Redesigning a minibinder against a DUF465 domain-containing protein

A lone tyrosine sits among the helices that form the binding site on this target, a DUF465 domain-containing protein from Alphaproteobacteria. The rest of the site mixes arginines and glutamates with leucines, phenylalanines and cysteines. Every structure and every change in binding described here was computed, and none was measured.

Target sequence: MTDERTQCLAHSRHYCADRLVEVKDEIARFQDESHALKAKLETAADEAALSLIRRRRRFLGRRLEELKAERAALATELEASTLQLSTPAKLPEATGVRQ

Starting minibinder, 94 residues: NNDEADAILFRKSAQALRELINGVRFGLPDRLIYLRFLKFKSLIILNIEDEKKFKRFMRKFKRRARKAPLSKKQRKLMRKYFREIEKNWKSYFL

In silico complex, binder last:
């Protein structure tokens, strides 16, 4: 258990960095899609088309809220991890002390 | 083609679930476990709009979590996470 926990914990900074890149990319994609749909609202031919576009934009907006919250949490964790690495006396890798 | 996309989504979501389960199993700090949960939740909520597909995926993922070597307390946490995903998914579809 201890070796596996240590490996799992050590992977966590890499995990957060990789995920943050993915989240930023997804945010950009959803923002681009939302902008493209806004332009289509101006040229939609009928109410059925408008309804579909508005529904999709609401879905994207809700998903963007989730992604932005995830981005903030990942950024906070990476910043905290960076400060820990900057501490010269990083002897207390937290091996087993908190049990 | 839809089947291929579903398979890719299932594999990515299953990997995220494995990472979440391992974080819970090995006792990572709560904040790090929660980040793994957020990725798992995001993959499901962002990509599944069909209720039958959502229920099918959740059934398979709940079964995988039940088979994992988790304590009673850890299983309670996993059930809480699955309930949160179900509540959030429903809130996006009136």
């Amino acid at each position: 258990m201890t070796d596996e926990r240590t490996q799992c914990l050590a992977h966590s900074r890499h995990y957060c960095a990789d995920r943050l890149v993915e989240v930023k990319d997804e945010i950009a994609r959803f923002q681009d899609e939302s902008h493209a749909l806004k332009a289509k609202l101006e040229t939609a031919a009928d109410e059925a088309a408008l309804s579909l576009i508005r529904r999709r934009r609401r879905f994207l907006g809700r998903r963007l809220e989730e992604l932005k919250a995830e981005r903030a949490a990942l950024a906070t964790e990476l910043e905290a991890s960076t400060l820990q690495l900057s501490t010269p006396a990083k002897l207390p890798e937290a091996t087993g002390v908190r049990q | 083609n839809n089947d291929e996309a579903d398979a890719i989504l299932f594999r990515k979501s299953a990997q995220a679930l494995r990472e979440l389960i391992n974080g819970v199993r090995f006792g990572l700090p709560d904040r790090l476990i929660y980040l793994r949960f957020l990725k798992f939740k995001s993959l499901i909520i962002l990509n599944i709009e069909d209720e039958k597909k959502f229920k099918r995926f959740m059934r398979k993922f709940k079964r995988r979590a039940r088979k994992a070597p988790l304590s009673k307390k850890q299983r309670k946490l996993m059930r809480k996470y699955f309930r949160e995903i179900e509540k959030n998914w429903k809130s996006y579809f009136l």

The end of the binder's first helix and the following loop lay against target Arg5, Cys8 and Leu9. Its second helix ran past target Glu77, Tyr15, Glu66 and Arg63, and its fourth met target Phe59 and Arg62. All substitutions were in the binder, and each mutant was made from, and compared with, the best design so far.

The first mutant combined Phe26Leu, Leu28Pro, Arg31His and Arg36Gln, and predicted binding was reduced. Binder Phe26, in the first helix, had rested against target Glu4, Arg5 and Cys8, while Leu28 in the binder's loop had covered target Cys8 and Leu9. Neither replacement held a steady contact, and the backbone hydrogen bond from binder Gly27 to target Arg5 disappeared. In the binder's second helix, His31 and Gln36 still reached target Glu77 and Tyr15, though the salt bridge was gone. Lost packing around the loop was a plausible cause, but no substitution was tested alone. The starting design was retained.

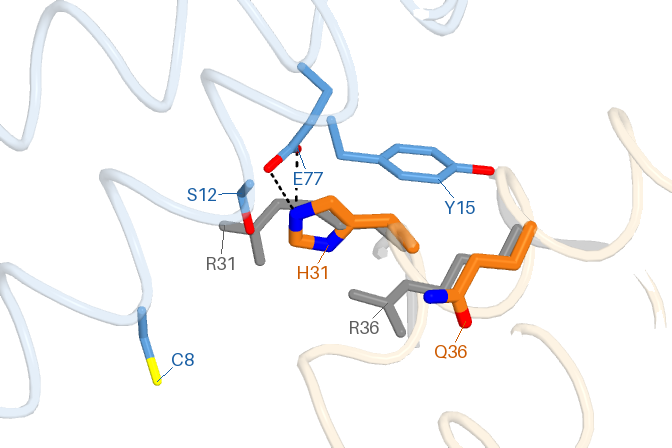
Arg36Gln and Arg31His are shown with target Tyr15 and Glu77, with old side chains in gray, new ones in orange and target residues in blue. Each close-up shows one of several predicted models, with close polar atoms joined by dashes; the text goes by what most predictions agree on, which may be fewer bonds.

Phe26Tyr, Arg36Tyr and Phe93His together improved predicted binding. Binder Tyr26 kept the old packing and added a backbone hydrogen bond to target Arg5. Binder Tyr36, in the second helix, still lay against target Tyr15, and His93, in the fourth, against target Phe59. Elsewhere, binder Lys39 gained a salt bridge to target Glu22, although it also approached the like-charged target Arg19, and binder Lys41 lost its bridge to target Glu66. Pairing two aromatic rings at target Tyr15 may have helped, but the credit could not be divided. All three substitutions were carried forward.

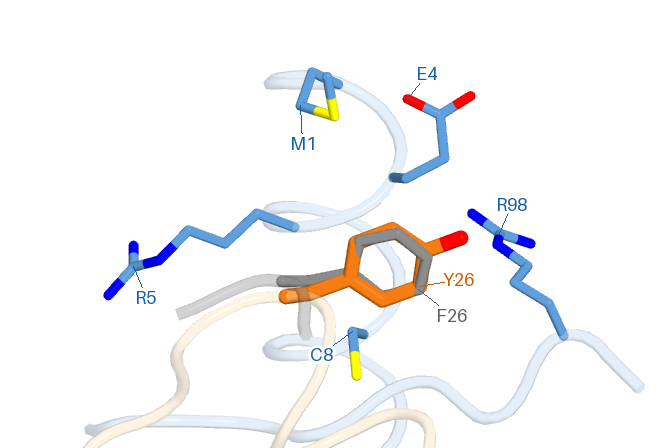
Phe26Tyr is shown with target Glu4, Arg5 and Cys8.

Lys41Tyr, in the second helix, was predicted to boost binding. The lysine had by now only grazed target Glu66, whereas the tyrosine both lay against it and hydrogen-bonded to it. Binder Asn88, Tyr92 and His93 also gained hydrogen bonds to the target. An opposite charge is not always the best partner for a glutamate: a rigid ring with a hydroxyl probably offered steadier contact than a flexible lysine. Tyr41 joined the best design so far.

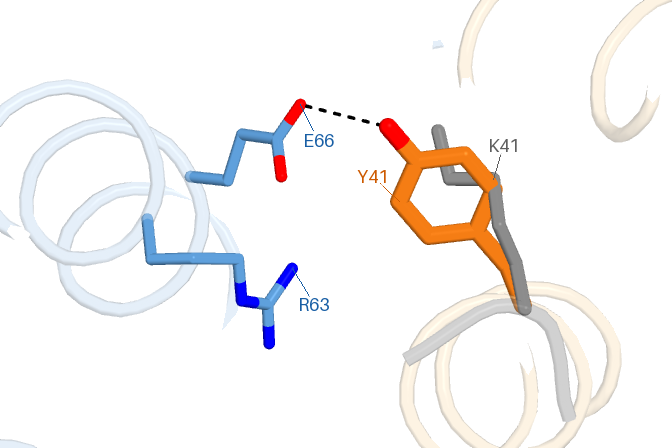
Lys41Tyr appears with target Arg63 and Glu66.

With Asn22Ser, in the first helix, predicted binding was essentially unchanged. Both small polar side chains only brushed target Cys8, so there was apparently little to gain or lose at this edge of the interface. The binder kept Asn22.

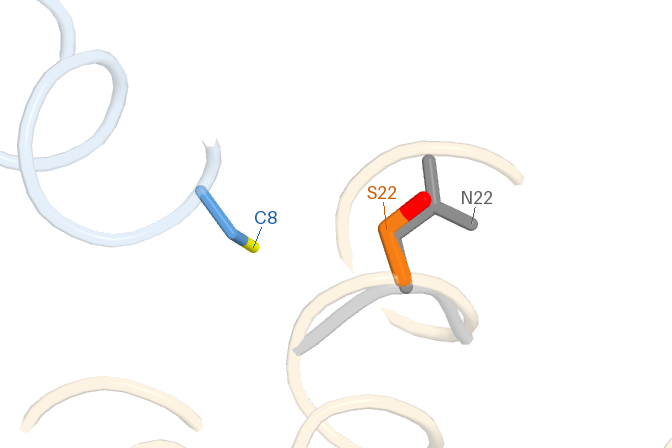
Asn22Ser is drawn with target Cys8.

Tyr34Ser, in the second helix, was predicted to destabilize the complex severely. The tyrosine had made no lasting contact with the target, yet the mutant could not be placed on the target with confidence. The contacts did not explain this. One possibility is that the large ring supported the binder's own fold in a way that serine could not. The substitution was dropped.

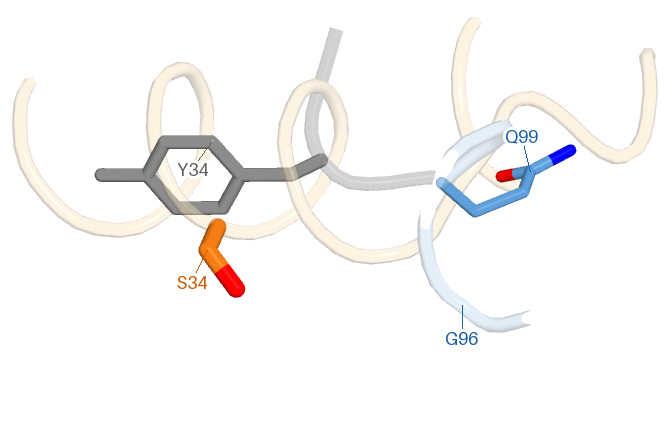
Tyr34Ser is shown with target Gly96 and Gln99.

Asn88Lys, in the fourth helix, left predicted affinity about level. The asparagine's hydrogen bond to target Arg62 gave way to a salt bridge between the lysine and target Glu66, while the backbone of binder Ser91 picked up a bond to target Arg62. These polar contacts seemed to be an even trade, and the binder retained Asn88.

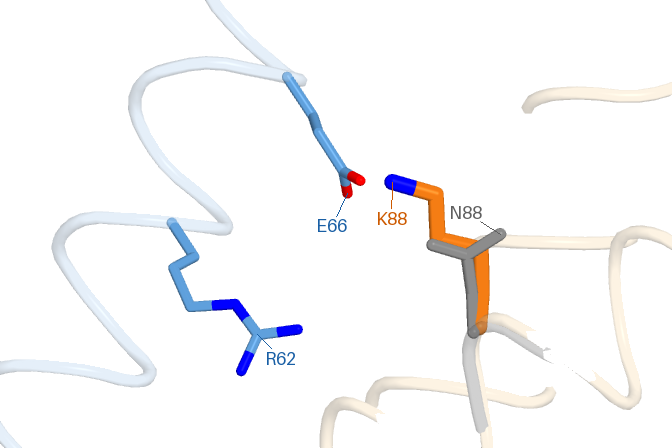
Asn88Lys appears with target Arg62 and Glu66.

Arg31Lys, early in the second helix, made no appreciable difference to predicted binding. Arginine had pressed against target Glu77 and formed a salt bridge with it, while the shorter lysine hardly reached it. This suggested that the direct bridge was dispensable, at least with a positive charge still nearby. Arginine stayed in the design.

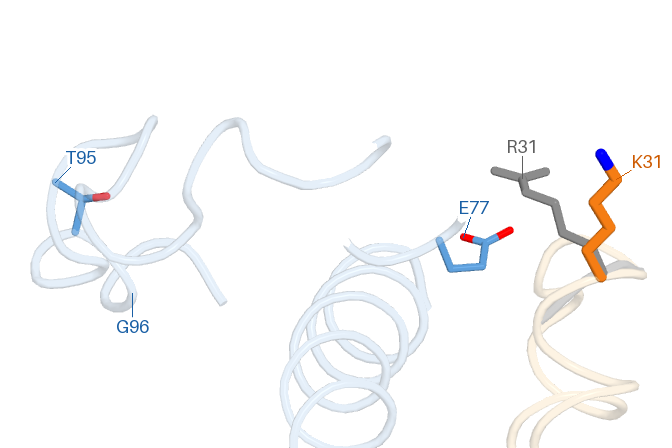
Arg31Lys is drawn with target Glu77, Thr95 and Gly96.

A mutant carrying Arg31Met, Leu35Ala, Tyr41Leu and Ile45Arg, all in the second helix, was predicted to bind far more weakly. No reliable arrangement of the complex emerged, so only the old contacts offered clues. The substitutions removed the charge facing target Glu77, the leucine covering target Leu74 and the hydroxyl bonded to target Glu66, and they put a positive charge near target Arg63. Any of these could have contributed, and none was kept.

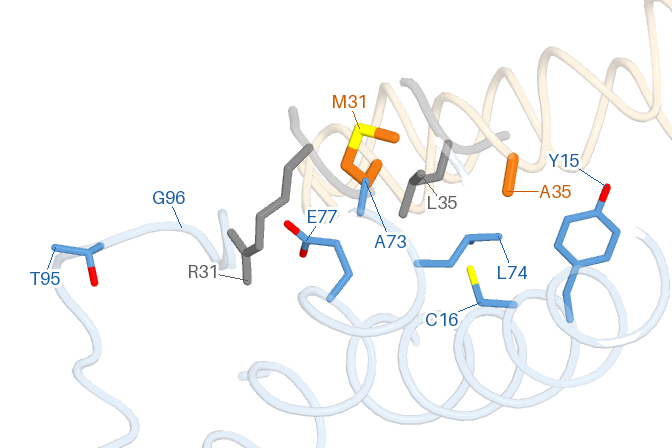
Leu35Ala and Arg31Met are shown with target Tyr15, Ala73, Leu74 and Glu77.

Predicted affinity was much lower with Ser42Tyr, Leu46Phe, Asn88Glu and Tyr92Asp, and the binder's position on the target became uncertain. In the binder's second helix, Ser42 had bonded to target Arg63 and Leu46 had touched target Phe30 and Phe59, where larger rings may have been crowded. In its fourth helix, Asn88 had bonded to target Arg62 and Tyr92 had spanned target Phe59, Arg62, Arg63 and Glu66. Two new acids together might have repelled that glutamate, but the cause could not be isolated. The set was discarded.

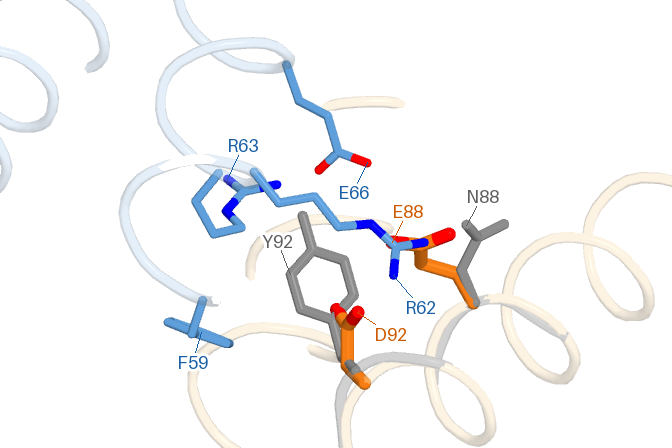
Tyr92Asp and Asn88Glu are laid onto the earlier design's pose, with target Phe59, Arg62, Arg63 and Glu66.

Tyr26Arg, Arg31Glu and Ser91Met were predicted to diminish binding greatly, and gave no trustworthy model of the complex. Judging from the earlier contacts, binder Arg26 would have faced target Arg5, and binder Glu31 would have faced target Glu77, making charge repulsion a reasonable suspect. Met91, in the binder's fourth helix, also replaced a serine that had bonded to target Arg62. The best design so far stood.

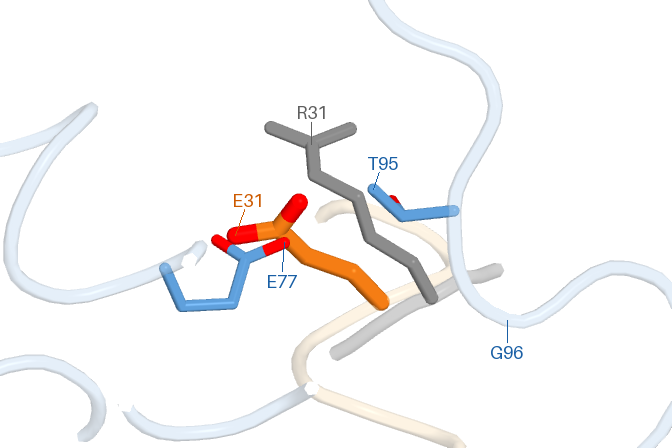
Arg31Glu is overlaid on the earlier design's pose, with target Glu77, Thr95 and Gly96.

Gly23Ala, Tyr26Phe, Leu46Asn and Pro69Lys were predicted to stabilize the complex. Binder Leu46 had offered only nonpolar contact with target Phe30 and Phe59. Asparagine stayed against the former and hydrogen-bonded to target Glu26 and Arg63, which suits an amide that can both donate and accept. Binder Ser42 also gained a bond to target Arg19, and binder Ile45 settled against target Phe59. In the binder's first helix, the restored Phe26 kept its packing and Ala23 only skimmed target Cys8, while Lys69, in a binder loop, made no steady contact. Asn46 was the most visible explanation, although alanine may also have steadied the helix. All four were carried forward.

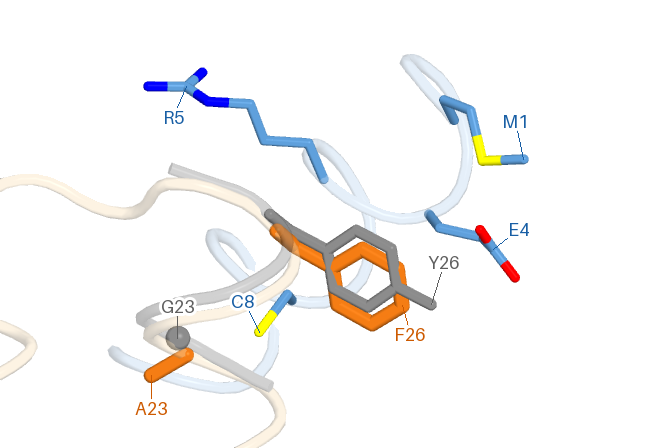
Tyr26Phe and Gly23Ala appear with target Glu4, Arg5 and Cys8.

With Leu28Phe, Ser42Thr and Ser91Asp, predicted binding was reduced. Binder Phe28 still covered target Cys8 and Leu9, but its loop neighbor Gly27 lost the bond to target Arg5. Binder Thr42 held target Arg63 and let go of target Arg19, and binder Asp91 scarcely reached target Arg62 despite their opposite charges. Bulkier side chains may have disturbed the geometry these hydrogen bonds needed. The mutant was set aside.

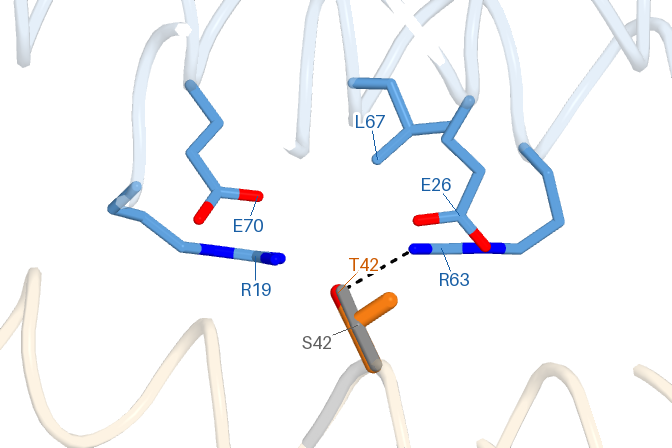
Ser42Thr is shown with target Arg19, Glu26 and Arg63.

The combination of Phe26Arg, Leu28Thr, Lys39His and Tyr92Trp lowered predicted affinity sharply. Binder Arg26 lost the ring's packing, and binder Thr28 touched target Cys8 but no longer Leu9. His39, in the binder's second helix, bonded to target Tyr15 but gave up the salt bridge to target Glu22. Binder Trp92 remained against target Phe59 and Arg62 without the tyrosine's hydrogen bonds. Losses across the whole interface probably added up, and none of the four was adopted.

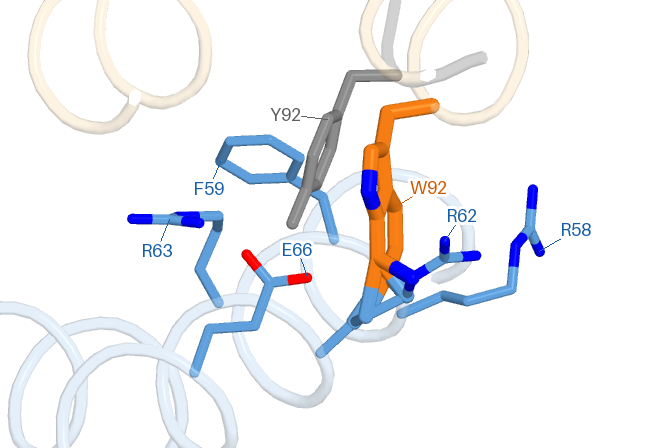
Tyr92Trp is drawn with target Phe59, Arg62, Arg63 and Glu66.

Leu28Ile, Leu32Met and Leu94Ala left predicted binding much as it was. Isoleucine preserved the loop's contact with target Cys8 and Leu9. Met32, in the binder's second helix, reached target Ser12 and Cys16 as well as Glu77, while the binder's terminal residue stayed out of steady contact. The added packing may have been offset by losses at target Tyr15 and Arg5. The leucines were retained.

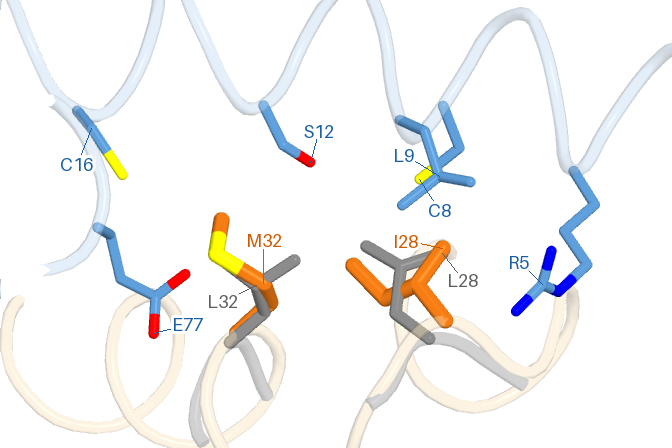
Leu28Ile and Leu32Met appear with target Cys8, Leu9, Ser12, Cys16 and Glu77.

A mutant with Glu19Phe, Leu28Arg and Leu38Val was predicted to bind more weakly. Phe19 in the binder's first helix and Val38 in its second kept the contacts with target Tyr15 and Glu70. Binder Arg28, however, made only glancing contact with target Cys8, and binder Phe26 lost its packing too. A charged side chain on this nonpolar patch, near target Arg5, was the likeliest cause. These substitutions were not kept.

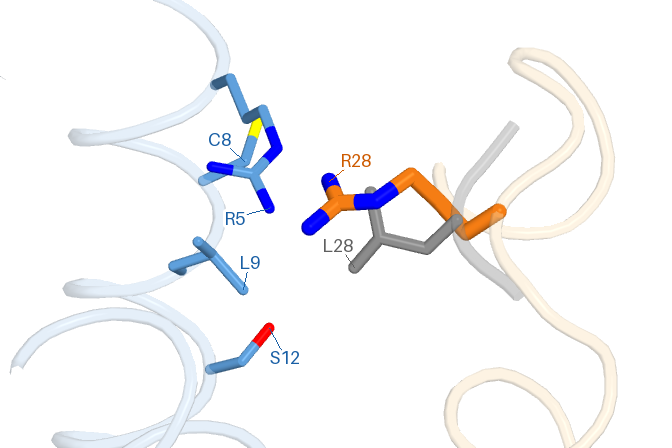
Leu28Arg is shown with target Arg5, Cys8 and Leu9.

Tyr92Asp on its own left predicted affinity roughly unchanged. The aspartate gave up much of the tyrosine's broad contact, but it still touched target Phe59 and formed a salt bridge with target Arg62, to which binder Tyr41 now bonded too. These gains may have compensated. This substitution alone therefore did not account for the large predicted loss when it came with Ser42Tyr, Leu46Phe and Asn88Glu. Tyrosine was retained.

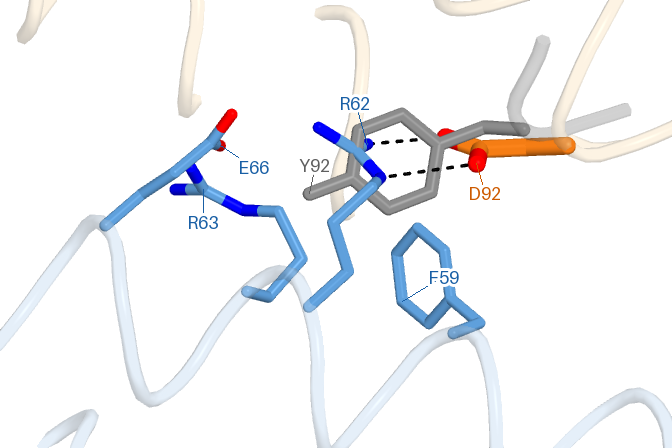
Tyr92Asp is drawn with target Phe59, Arg62, Arg63 and Glu66.

The best design overall differed from the start by Gly23Ala, Arg36Tyr, Lys41Tyr, Leu46Asn, Pro69Lys and Phe93His. It was predicted to bind far more tightly than the starting design, and its interface was modelled with confidence.

Final sequence: NNDEADAILFRKSAQALRELINAVRFGLPDRLIYLYFLKFYSLIINNIEDEKKFKRFMRKFKRRARKAKLSKKQRKLMRKYFREIEKNWKSYHL

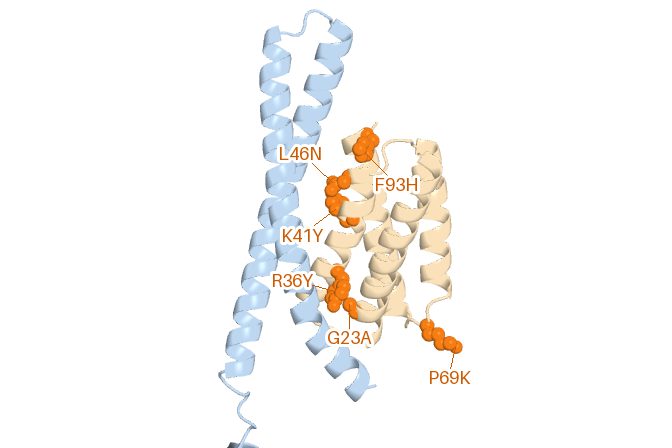
The whole final complex is shown with the target in pale blue, the binder in pale orange and side chains that differ from the start as orange spheres.

Taken together, the predictions favored nonpolar cover for target Cys8 and Leu9, from an aromatic ring at binder position 26 and leucine or isoleucine at 28. Along the binder's second helix, they favored a positive residue at 31 near target Glu77, leucine at 35 on target Leu74, tyrosine at 36 on target Tyr15 and lysine at 39 beside target Glu22. The charged middle of the site suited neutral hydrogen-bonding groups: binder Tyr41 for target Glu66, and binder Ser42 and Asn46 for target Arg19, Glu26 and Arg63. Only Tyr41 had its predicted benefit isolated. Facing target Phe59 and Arg62, binder position 92 accepted either tyrosine or aspartate.

The predictions argued against arginine at binder positions 26 or 28, an acid at 31 and extra bulk at 42, although each was seen only alongside other substitutions. They also favored keeping binder Tyr34, even though it made no steady contact with the target.